Client: The target is the carrier domain-containing protein from Nonomuraea.
Target sequence: MRPDAEVERVVSRVLSELLDGMDVDPTVPFFRLGATSLTLVRAHVRLTELLDPRLTVVDLFNHPTIRQLALHITERRAEGPPPAPAGNGDATARRAQARRLARLKAEESTR
Starting antibody Fv, numbered sequentially along each chain: VH: DVQLQESGPGLVKPSQSLSLTCTVTGYSTTSLIALNWIRQFPGNELEWMGYILFFEITSYNPSLKSRISITRDTSKNQFFLQLNPVTTEDTATYYCARIDFYKEFIAYWGQGTLVTVSA VL: DIKMTQSPSLMSASPGEKVTMTCSASSSVSYIYWYQQKPRSSPKPWIYLTSKLASGVPARFSGSGSGTSYSLTISSMEAEDAATYYCQQLSGDHFTFGAGTKLEIK

Computed backbone of the complex, before any changes:
Amino acid sequence: MRPDAEVERVVSRVLSELLDGMDVDPTVPFFRLGATSLTLVRAHVRLTELLDPRLTVVDLFNHPTIRQLALHITERRAEGPPPAPAGNGDATARRAQARRLARLKAEESTR
Amino acid sequence: DVQLQESGPGLVKPSQSLSLTCTVTGYSTTSLIALNWIRQFPGNELEWMGYILFFEITSYNPSLKSRISITRDTSKNQFFLQLNPVTTEDTATYYCARIDFYKEFIAYWGQGTLVTVSA
Amino acid sequence: DIKMTQSPSLMSASPGEKVTMTCSASSSVSYIYWYQQKPRSSPKPWIYLTSKLASGVPARFSGSGSGTSYSLTISSMEAEDAATYYCQQLSGDHFTFGAGTKLEIK
């Protein structure tokens, strides 16, 4: 499935702005474009305002290219509202997010 | 309202370690808070020292990288700066500070604590 | 590594005068942020995203610019505007401040 062109355009614009106007390749991982973890936090705030208020910062780490993130946002829009999270589900999701972020932090160190 | 307060010794001898605590009180919206340390020299120059994010992700000013450590104790809402070793050139007012991620400026500054490095 | 150069380092203005100070970046940046600092106080957020006023900032202040050249303008100087003004940018995770412009009332 291809991402919505408008969604990908918005994600690209946000990343380009945060990278000081860099021409951003939508297939390159964010950390290889020069983004830092702080860059992704800033992008998350902008994208929740522009596209999807339910987007989490961990979504950017789990979908670490413009194309992959745009596809994720596109697919969630097509599925409608997510089910309400259970309390135990929240703790499990946070642990999974923590493990993914530790892996991405290691990748940031080697870029 | 988020409040930040720096504490620690005001006088440190050269070659020793500078240790400061930032205590954060008030409402915190997420584990995504970036806590920064910024210092201001006697000539009023501002220098960003580093930050700590969620999951103890840190980034440091390269000029300080071999000497700086930023850590936290989430159970006490406390953040720590360690700079080791120090010289008289580290004499400054030290601030802990937080970004407003919607406006992207450093919106919340502590009152600052003067640290003098002198024999 | 982006260097921020503020000019002038020191200036004076009489009440009612228009004041303009500049901030130059060594390479293009998307946005600049400004802080006001008075003696014995921490810096205060003043202008964000180049041109937007922080809460409580008087309407006589404005910010403008793009690329490598930015400015802060006070349309009509008031005594309470005497302070040091810092510009700042954020590239990646590096916060870089200018050296400041000290504005005094004549």
């Amino acid at each position: 499935m291809r991402p919505d062109a408008e969604v990908e355009r918005v994600v690209s614009r946000v990343l380009s702005e945060l990278l000081d106007g860099m021409d951003v390749d939508p297939t390159v991982p964010f950390f290889r474009l020069g983004a830092t973890s702080l860059t992704l936090v800033r992008a998350h705030v902008r994208l929740t305002e522009l596209l999807d208020p339910r987007l989490t910062v961990v979504d950017l780490f789990n979908h670490p290219t413009i194309r992959q993130l745009a596809l994720h946002i596109t697919e969630r829009r097509a599925e409608g509202p997510p089910p309400a999270p259970a309390g135990n589900g929240d703790a499990t999701a946070r642990r999974a997010q923590a493990r993914r972020l530790a892996r991405l932090k290691a990748e940031e160190s080697t870029r | 309202d988020v409040q930040l307060q720096e504490s620690g010794p005001g006088l440190v001898k050269p070659s020793q370690s500078l240790s400061l605590t930032c205590t954060v009180t008030g409402y915190s919206t997420t584990s995504l808070i970036a806590l920064n340390w910024i210092r201001q020299f006697p000539g009023n120059e501002l220098e960003w020292m580093g930050y700590i994010l969620f999951f103890e992700i840190t980034s440091y000013n390269p000029s300080l990288k071999s000497r700086i450590s930023i850590t936290r104790d989430t159970s006490k809402n406390q953040f720590f700066l360690q700079l080791n070793p120090v010289t008289t050139e580290d004499t400054a007012t030290y601030y802990c500070a937080r970004i407003d991620f919607y406006k992207e400026f450093i919106a919340y500054w502590g009152q600052g604590t003067l640290v003098t490095v002198s024999a | 590594d982006i260097k921020m150069t503020q000019s002038p380092s020191l200036m004076s203005a009489s009440p009612g005068e228009k004041v303009t100070m500049t901030c130059s970046a060594s390479s293009s940046v998307s946005y600049i942020y400004w802080y006001q600092q008075k003696p014995r106080s921490s810096p205060k957020p003043w202008i964000y995203l180049t041109s937007k006023l922080a809460s409580g900032v008087p309407a006589r202040f404005s910010g403008s610019g793009s690329g490598t050249s930015y400015s802060l303008t006070i349309s009509s100087m008031e005594a309470e505007d005497a302070a040091t003004y810092y510009c700042q940018q954020l590239s990646g995770d590096h916060f870089t401040f200018g050296a400041g412009t000290k504005l005094e009332i004549k």
Everything said here about structure and binding is computed, and none of it has been measured in an assay.

Client: Does the light-chain Val29Ile plus light-chain Tyr31Phe mutant lose affinity for the target?

Consultant: No, it is predicted to gain affinity, and both mutations carry into the running best. Both sit in CDR-L1. Val29 only grazes target Asp20, whereas Ile29 packs against it. Tyr31 lightly touches target Glu17 and Arg46, and Phe31 packs on both. The larger Ile29 side chain probably helps cover Asp20. The pair is tested together, so neither mutation earns the credit alone.

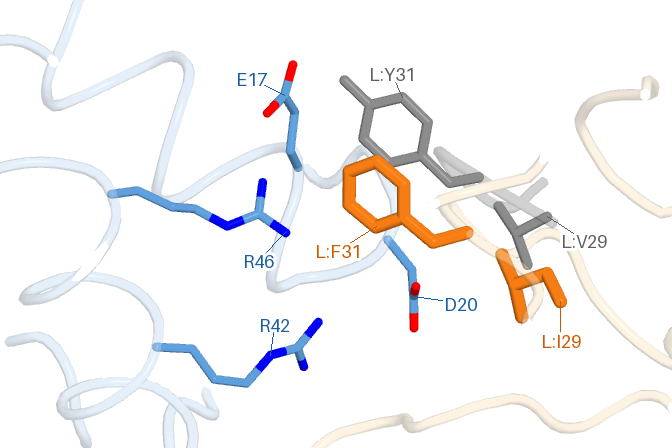
Light-chain Tyr31Phe and Val29Ile beside target Glu17, Asp20, Arg42 and Arg46, with old side chains gray, new ones orange and target residues blue. These views use one predicted model apiece and draw its polar contacts as dashes; some don't hold up in repeat predictions, and the text doesn't count them.

Client: Assume light-chain Ser28Gly and light-chain Ser30Ile were introduced. Is binding to the target predicted to drop?

Consultant: Yes, it is predicted to drop by a large margin, so the running best stands. In that design, the Ser30 side chain hydrogen-bonds to the backbone of target Glu17, while its own backbone hydrogen-bonds to Asp20. Ser28 merely brushes Asp20. The mutant has no reliable modelled pose, so its contacts can't be compared. Ile30 cannot make a side-chain hydrogen bond, which may contribute.

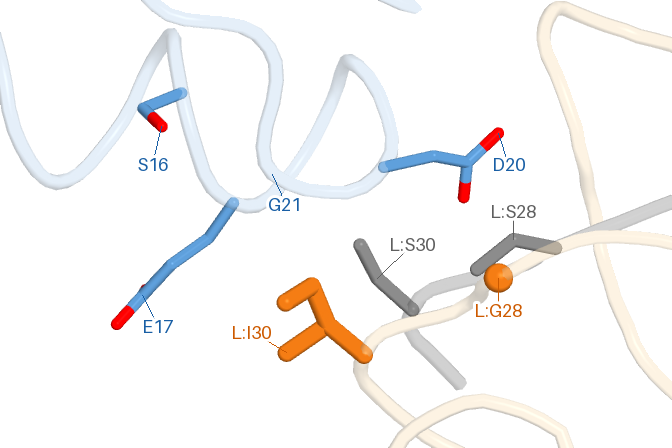
Light-chain Ser30Ile and Ser28Gly, with target Ser16, Glu17, Asp20 and Gly21.

Client: May I ask whether the heavy-chain Leu53Ile plus light-chain Ser28Asp mutant binds the target less or more avidly than the running best?

Consultant: Far less avidly, by prediction, and neither mutation is kept. Leu53, in CDR-H2, lightly touches target Ser37 and Leu38; Ser28, in CDR-L1, lies at the edge of Asp20. No dependable pose emerges for the mutant. Asp28 would bring negative charge towards the like-charged Asp20, a plausible penalty, but Leu53Ile could matter too.

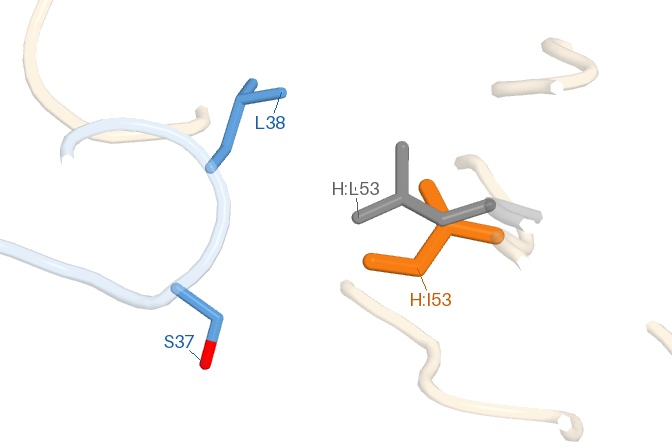
Heavy-chain Leu53Ile, with target Ser37 and Leu38.

Client: Predict the outcome of heavy-chain Ile33Gly with heavy-chain Glu56Gly on complex formation with the target.

Consultant: Complex formation is predicted to be favoured, and both glycines join the running best. Ile33 is in CDR-H1 and Glu56 in CDR-H2. Neither has a lasting target contact beforehand, and neither glycine gains one. Elsewhere, heavy-chain Glu104 stops packing on target Arg42 but keeps its salt bridges. The contacts don't explain the improvement.

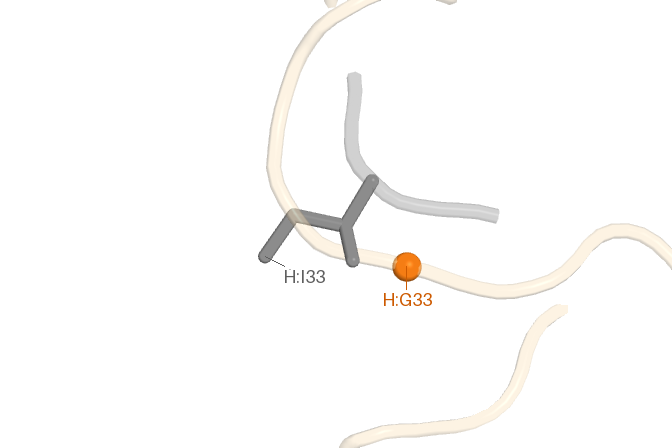
Heavy-chain Ile33Gly, with no target residue close enough to be drawn.

Client: Does the heavy-chain Phe54Tyr plus heavy-chain Ile99Leu mutant lose affinity for the target?

Consultant: No, it is expected to gain affinity, and both mutations enter the running best. In CDR-H2, Phe54 skims target Val41 and Leu101, while Tyr54 settles against Val41. In CDR-H3, Ile99 has no steady contact; Leu99 lightly touches Leu38. Heavy-chain Leu32 also begins packing on Val45. Tyr54 keeps an aromatic ring for the nonpolar Val41, which plausibly suits this patch, though the two mutations' effects can't be separated.

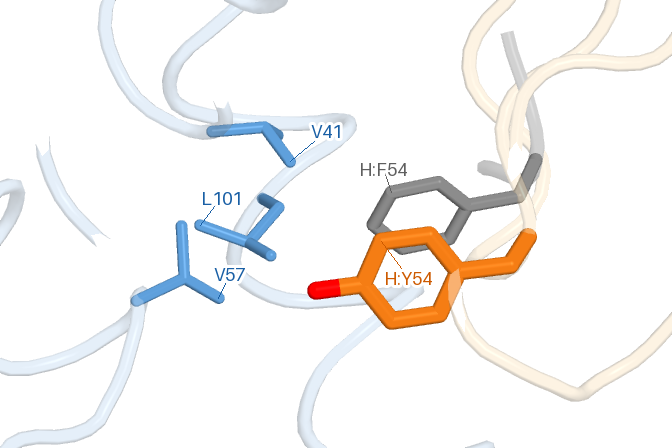
Heavy-chain Phe54Tyr, with target Val41, Val57 and Leu101.

Client: Assume heavy-chain Phe55Tyr and light-chain Leu90Asn were introduced. Is binding to the target predicted to drop?

Consultant: Yes, a large drop is predicted, and the running best is unchanged. In CDR-H2, Phe55 packs on target Val41 and Leu101; Tyr55 keeps Leu101 but trades Val41 for Lys105. In CDR-L3, Leu90 packs on Leu38 and Arg42. Asn90 keeps Arg42, adding a hydrogen bond from its backbone, but loses Leu38. Heavy-chain Glu104 also loses its salt bridge to Arg42, and light-chain Phe31 loses its packing. Polar Asn90 is probably a poorer partner for Leu38.

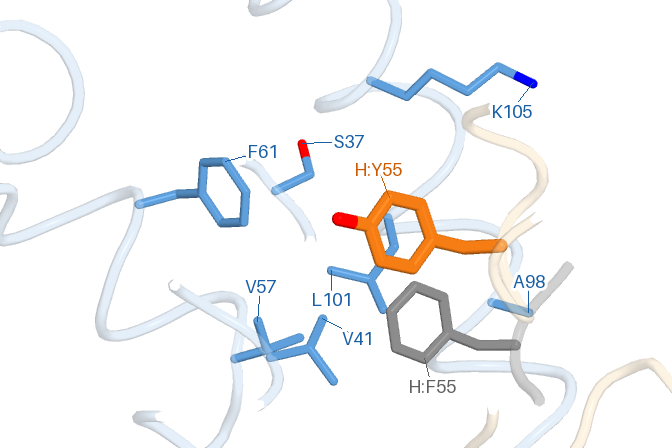
Heavy-chain Phe55Tyr, with target Ser37, Val41, Val57, Phe61, Ala98, Leu101 and Lys105.

Client: May I ask whether the heavy-chain Ser31Arg plus heavy-chain Phe105Ile mutant binds the target less or more avidly than the running best?

Consultant: About equally avidly, by prediction, so the mutations are not carried forward. Ser31 is in CDR-H1 and Phe105 in CDR-H3. Neither original residue holds a steady target contact, and neither do Arg31 and Ile105. With no contact made or broken at either site, a level result is unsurprising.

Client: Predict the outcome of heavy-chain Phe55Asn with heavy-chain Phe101Leu on complex formation with the target.

Consultant: Complex formation is predicted to be disfavoured, and the running best stays. In CDR-H2, Phe55 packs on target Val41 and Leu101, but Asn55 holds nothing steadily. In CDR-H3, Phe101 covers Leu38, Val41 and Arg42; Leu101 in the heavy chain reaches Val41 and Val45 instead. Replacing an aromatic side chain with small, polar Asn55 probably costs nonpolar contact, though Phe101Leu may share the blame.

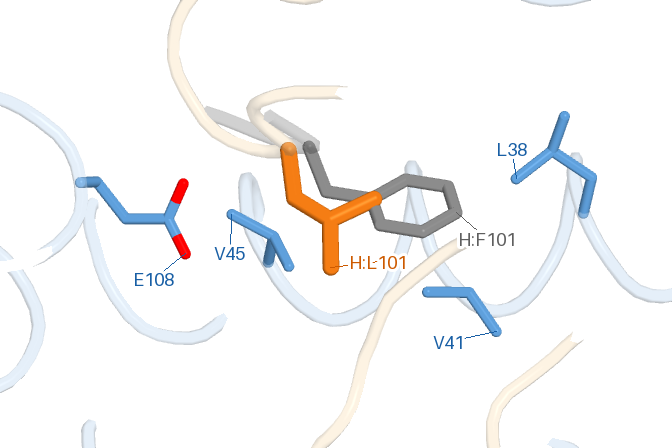
Heavy-chain Phe101Leu, with the old binder laid onto the new pose and target Leu38, Val41, Val45 and Glu108 drawn.

Client: Does the heavy-chain Glu104Gln plus light-chain Leu90Tyr mutant lose affinity for the target?

Consultant: Yes, much affinity is predicted to be lost, and neither mutation is kept. Glu104, in CDR-H3, forms salt bridges with target Arg42 and Arg46. Leu90, in CDR-L3, packs on Leu38 and Arg42. The mutant's pose is too uncertain to show what replaces those contacts. Neutral Gln104 cannot form a salt bridge, a likely handicap opposite two arginines, but Leu90Tyr is not ruled out as a cause.

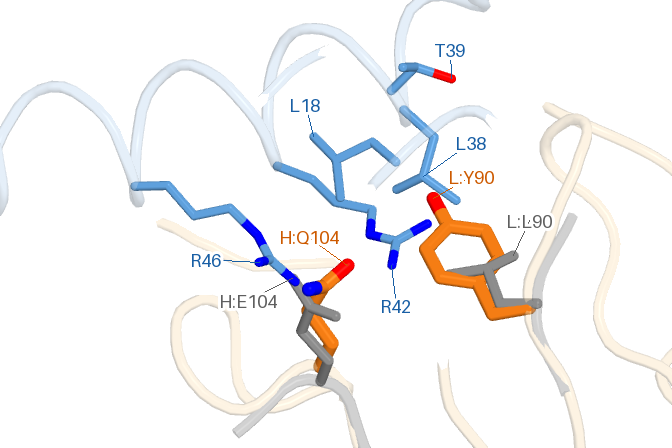
Light-chain Leu90Tyr and heavy-chain Glu104Gln, with the mutant laid onto the earlier design's pose and target Leu18, Leu38, Thr39, Arg42 and Arg46 drawn.

Client: Assume heavy-chain Ile57Leu and light-chain Leu49Asn were introduced. Is binding to the target predicted to drop?

Consultant: Yes, it is predicted to drop sharply, leaving the running best in place. In CDR-H2, Ile57 packs on target Ser37 and Lys105, while Leu57 only grazes Ser37. In CDR-L2, Leu49 lightly touches Arg46, and Asn49 has no steady contact. Heavy-chain Glu104 gains packing on Arg42. Leu57 is nonpolar and the same size as isoleucine, so side-chain shape may matter here.

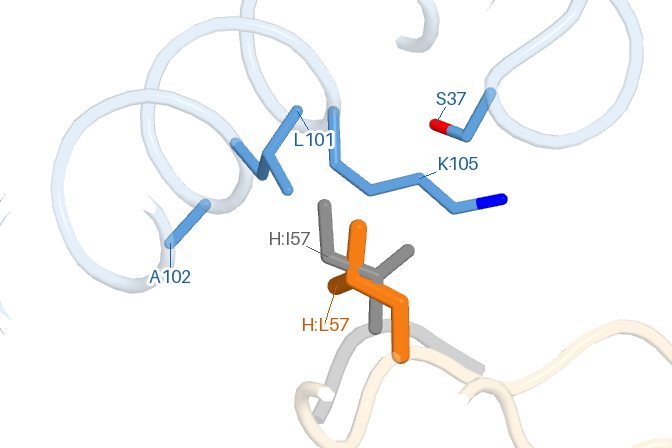
Heavy-chain Ile57Leu, with target Ser37, Leu101, Ala102 and Lys105.

Client: May I ask whether the heavy-chain Tyr51Asp plus light-chain Ser91Thr mutant binds the target less or more avidly than the running best?

Consultant: Far less avidly, by prediction, so both mutations are dropped. Tyr51, in CDR-H2, packs on target Leu38, and Ser91, in CDR-L3, hydrogen-bonds to Asp20. The mutant yields no trustworthy pose. Swapping an aromatic ring for a small, charged Asp51 beside a leucine is a likely cost; Thr91 retains a hydroxyl, and its own effect remains unknown.

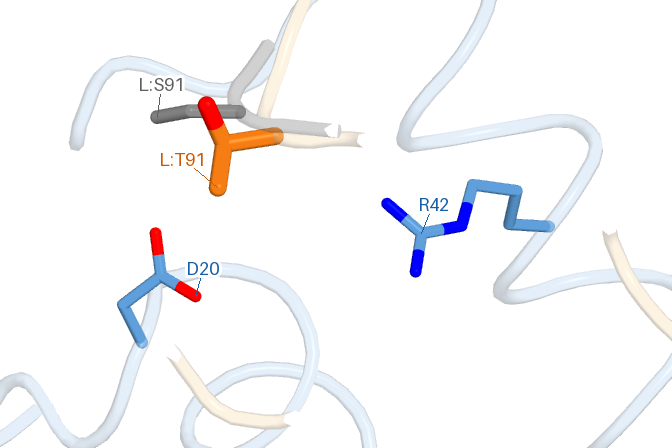
Light-chain Ser91Thr, with the mutant laid onto the earlier design's pose and target Asp20 and Arg42 drawn.

Client: Predict the outcome of heavy-chain Leu32Met with light-chain Tyr33Glu on complex formation with the target.

Consultant: Complex formation is predicted to be disfavoured, and the running best holds. In CDR-H1, Leu32 packs on target Val45, but Met32 packs on His44 instead. In CDR-L1, Tyr33 lightly touches Arg42, and Glu33 makes no steady contact despite its opposite charge. Heavy-chain Phe101 also lets go of Arg42. Losing nonpolar contact with Val45 may contribute, without settling which mutation matters more.

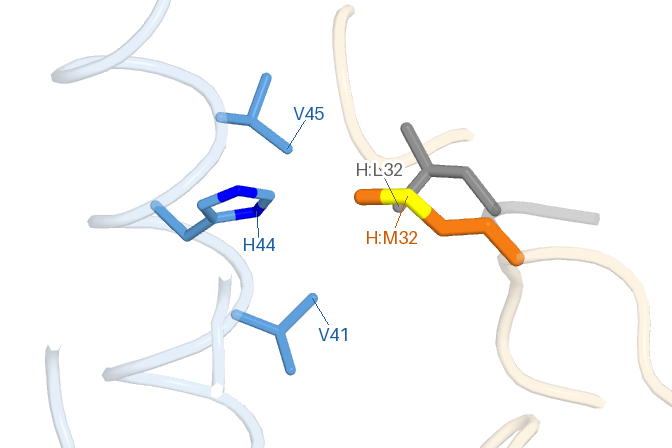
Heavy-chain Leu32Met, with target Val41, His44 and Val45.

Client: Does the heavy-chain Thr30Tyr plus light-chain Ser28Arg mutant lose affinity for the target?

Consultant: Yes, affinity is predicted to be lost, and neither mutation advances. Thr30, in CDR-H1, has no steady target contact, nor does Tyr30. In CDR-L1, Arg28 only brushes target Asp20, just as Ser28 does, so opposite charge brings no visible gain. The losses lie elsewhere: heavy-chain Leu32 leaves Val45, Tyr54 leaves Val41 and Phe101 leaves Arg42. The contacts don't show which mutation causes this.

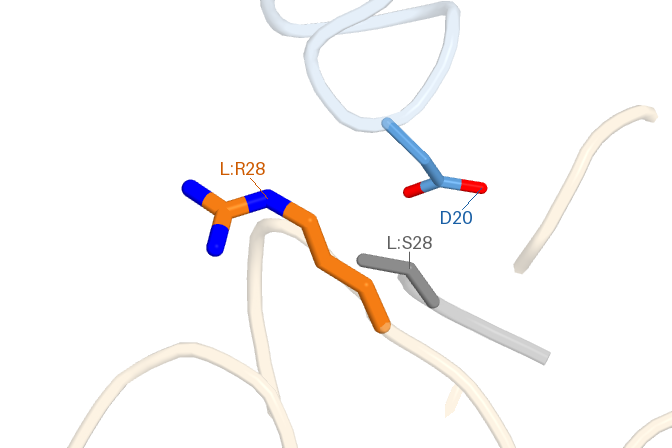
Light-chain Ser28Arg, with target Asp20.

Client: Assume heavy-chain Tyr102Phe and light-chain Ser30Glu were introduced. Is binding to the target predicted to drop?

Consultant: Yes, a large drop is predicted, and the running best is retained. In CDR-H3, Phe102 packs on target Val45 and Glu49, just as Tyr102 does. In CDR-L1, Glu30 loses the side-chain hydrogen bond to the backbone of Glu17, though its backbone still bonds to Asp20. It now packs between those two acidic residues, so charge repulsion is a reasonable suspect. Light-chain Phe31 also loses its packing on Arg46.

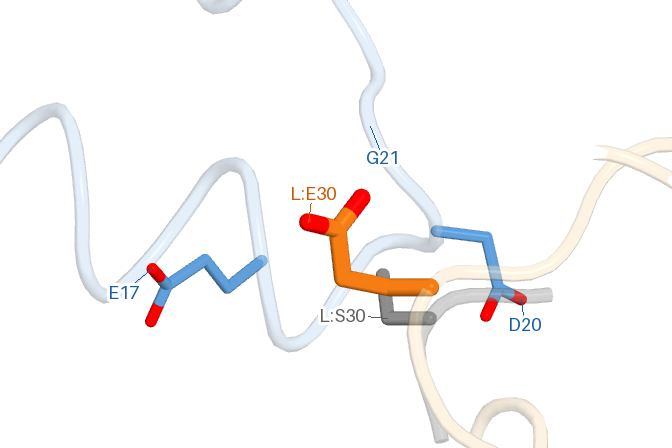
Light-chain Ser30Glu, with target Glu17, Asp20 and Gly21.

Client: May I ask whether the heavy-chain Tyr51Leu plus heavy-chain Glu104Lys mutant binds the target less or more avidly than the running best?

Consultant: Far less avidly, by prediction, and the running best remains. Tyr51, in CDR-H2, packs on target Leu38; Glu104, in CDR-H3, bridges to Arg42 and Arg46. The model offers no firm pose for the mutant. Lys104 would set positive charge against two arginines, a probable source of repulsion, while the share due to Leu51 is unresolved.

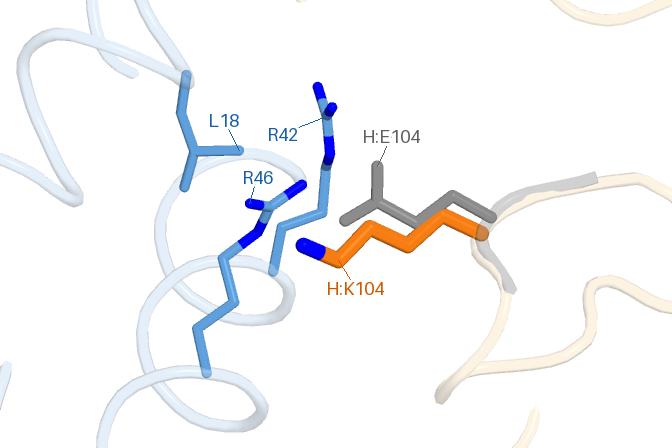
Heavy-chain Glu104Lys, with the mutant laid onto the earlier design's pose and target Leu18, Arg42 and Arg46 drawn.

Client: Predict the outcome of light-chain Leu90Ile with light-chain Gly92Val on complex formation with the target.

Consultant: Complex formation is predicted to be essentially unaffected, so the running best is kept. Both sites are in CDR-L3. Leu90 packs on target Leu38 and Arg42; Ile90 keeps only Arg42. Gly92 grazes Thr36, Leu38 and Thr39, whereas Val92 packs on Thr36 and adds a backbone hydrogen bond to it. Light-chain Ser91 loses its hydrogen bond to Asp20, and Phe95 its packing on Leu38. Gains and losses may roughly cancel.

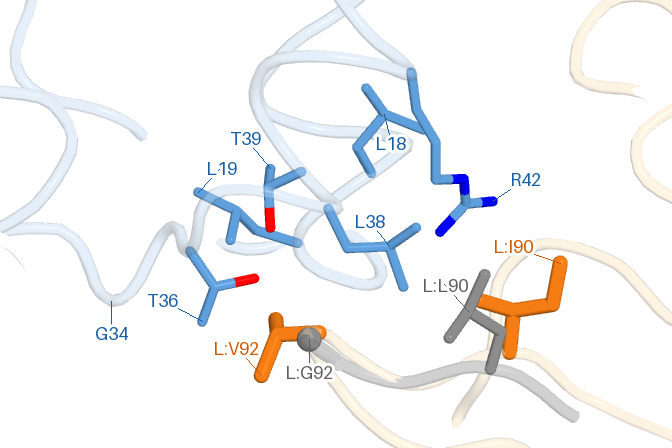
Light-chain Gly92Val and Leu90Ile, with target Leu18, Leu19, Gly34, Thr36, Leu38, Thr39 and Arg42.

Client: Does the heavy-chain Tyr102Arg plus light-chain Leu90Glu mutant lose affinity for the target?

Consultant: Yes, a large loss of affinity is predicted, and neither mutation is kept. In CDR-H3, Tyr102 packs on target Val45 and Glu49, but Arg102 only touches Val45. In CDR-L3, Glu90 keeps Leu90's packing on Leu38 and Arg42 and gains a salt bridge to Arg42. Yet heavy-chain Glu104 loses its own bridge to Arg42, so the new charge may simply compete for the same partner.

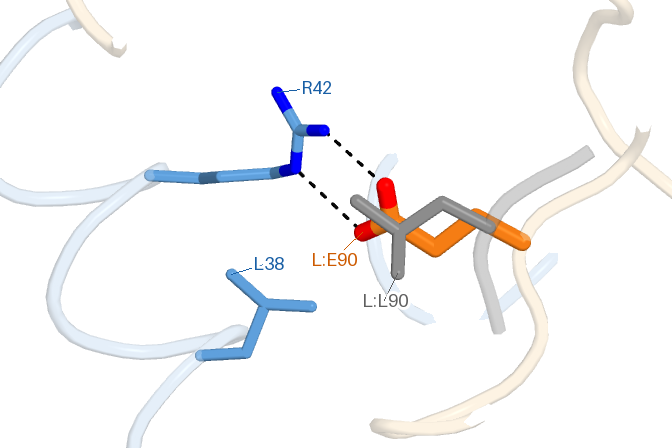
Light-chain Leu90Glu, with target Leu38 and Arg42.

Client: Assume heavy-chain Tyr51Ile and light-chain Ser30His were introduced. Is binding to the target predicted to drop?

Consultant: Yes, it is predicted to drop heavily, and the running best stands. Tyr51, in CDR-H2, packs on target Leu38. Ser30, in CDR-L1, hydrogen-bonds through its side chain to the backbone of Glu17 and through its own backbone to Asp20. No reliable pose shows what becomes of either. Ile51 is nonpolar but lacks an aromatic ring, and His30 is bulkier than serine; either could hurt.

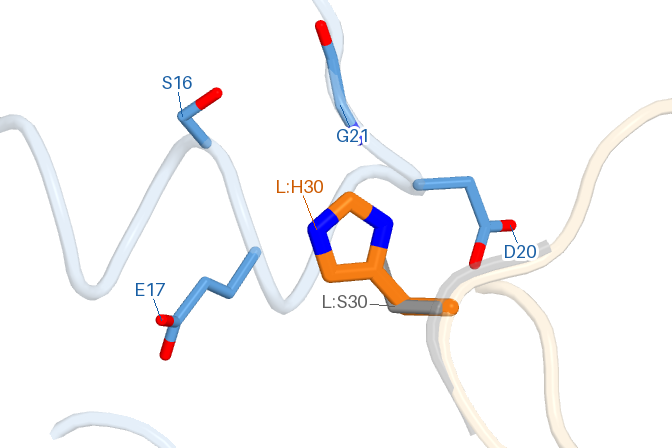
Light-chain Ser30His, with the mutant laid onto the earlier design's pose and target Ser16, Glu17, Asp20 and Gly21 drawn.

Client: Which design finishes as the overall best?

Consultant: The one carrying light-chain Val29Ile and Tyr31Phe with heavy-chain Ile33Gly, Glu56Gly, Phe54Tyr and Ile99Leu. It is predicted to bind far better than the starting antibody.
Final sequences: VH: DVQLQESGPGLVKPSQSLSLTCTVTGYSTTSLGALNWIRQFPGNELEWMGYILYFGITSYNPSLKSRISITRDTSKNQFFLQLNPVTTEDTATYYCARLDFYKEFIAYWGQGTLVTVSA VL: DIKMTQSPSLMSASPGEKVTMTCSASSSISFIYWYQQKPRSSPKPWIYLTSKLASGVPARFSGSGSGTSYSLTISSMEAEDAATYYCQQLSGDHFTFGAGTKLEIK

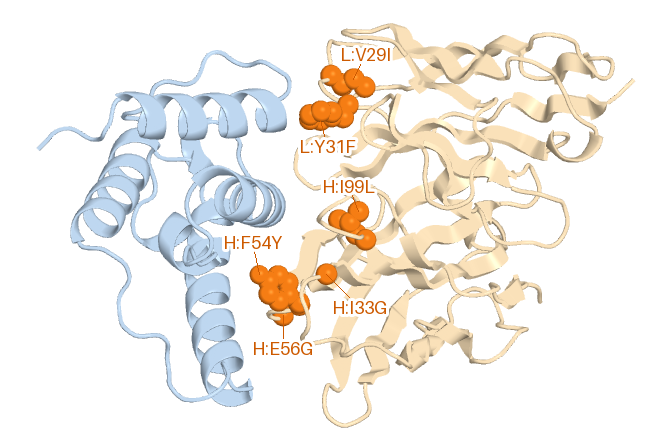
The whole final complex, with the target pale blue, the binder pale orange and the side chains that differ from the start shown as orange spheres.

Client: What does this target want from a binder?

Consultant: The predictions favor a nonpolar, largely aromatic heavy-chain surface over target Leu38, Val41, Val45 and Leu101. Tyr51, Tyr54, Phe55 and Phe101 supply it, with Leu32 and Ile57 alongside. Asp, Leu and Ile at position 51 all accompany large predicted losses, though always with a second mutation.

They also favor an acidic residue at heavy-chain 104, facing Arg42 and Arg46. Neutral Gln and basic Lys both appear in much weaker mutants, again never alone.

Near target Glu17 and Asp20, the light chain does best in the predictions with small, polar Ser30, flanked by Ile29 and Phe31. Ile, Glu and His at position 30 all coincide with large losses. At light-chain 90, a nonpolar residue looks safest: Ile holds level alongside Gly92Val, while Asn, Tyr and Glu occur in far weaker mutants.

What to avoid, then, is polar replacement of the nonpolar heavy-chain contacts, lost negative charge opposite the arginines, and added acid beside Glu17 and Asp20. Contacts alone are an incomplete guide, since the two heavy-chain glycines accompany a predicted gain without touching the target. Because every mutant pairs two mutations, these remain leads for single-mutation tests.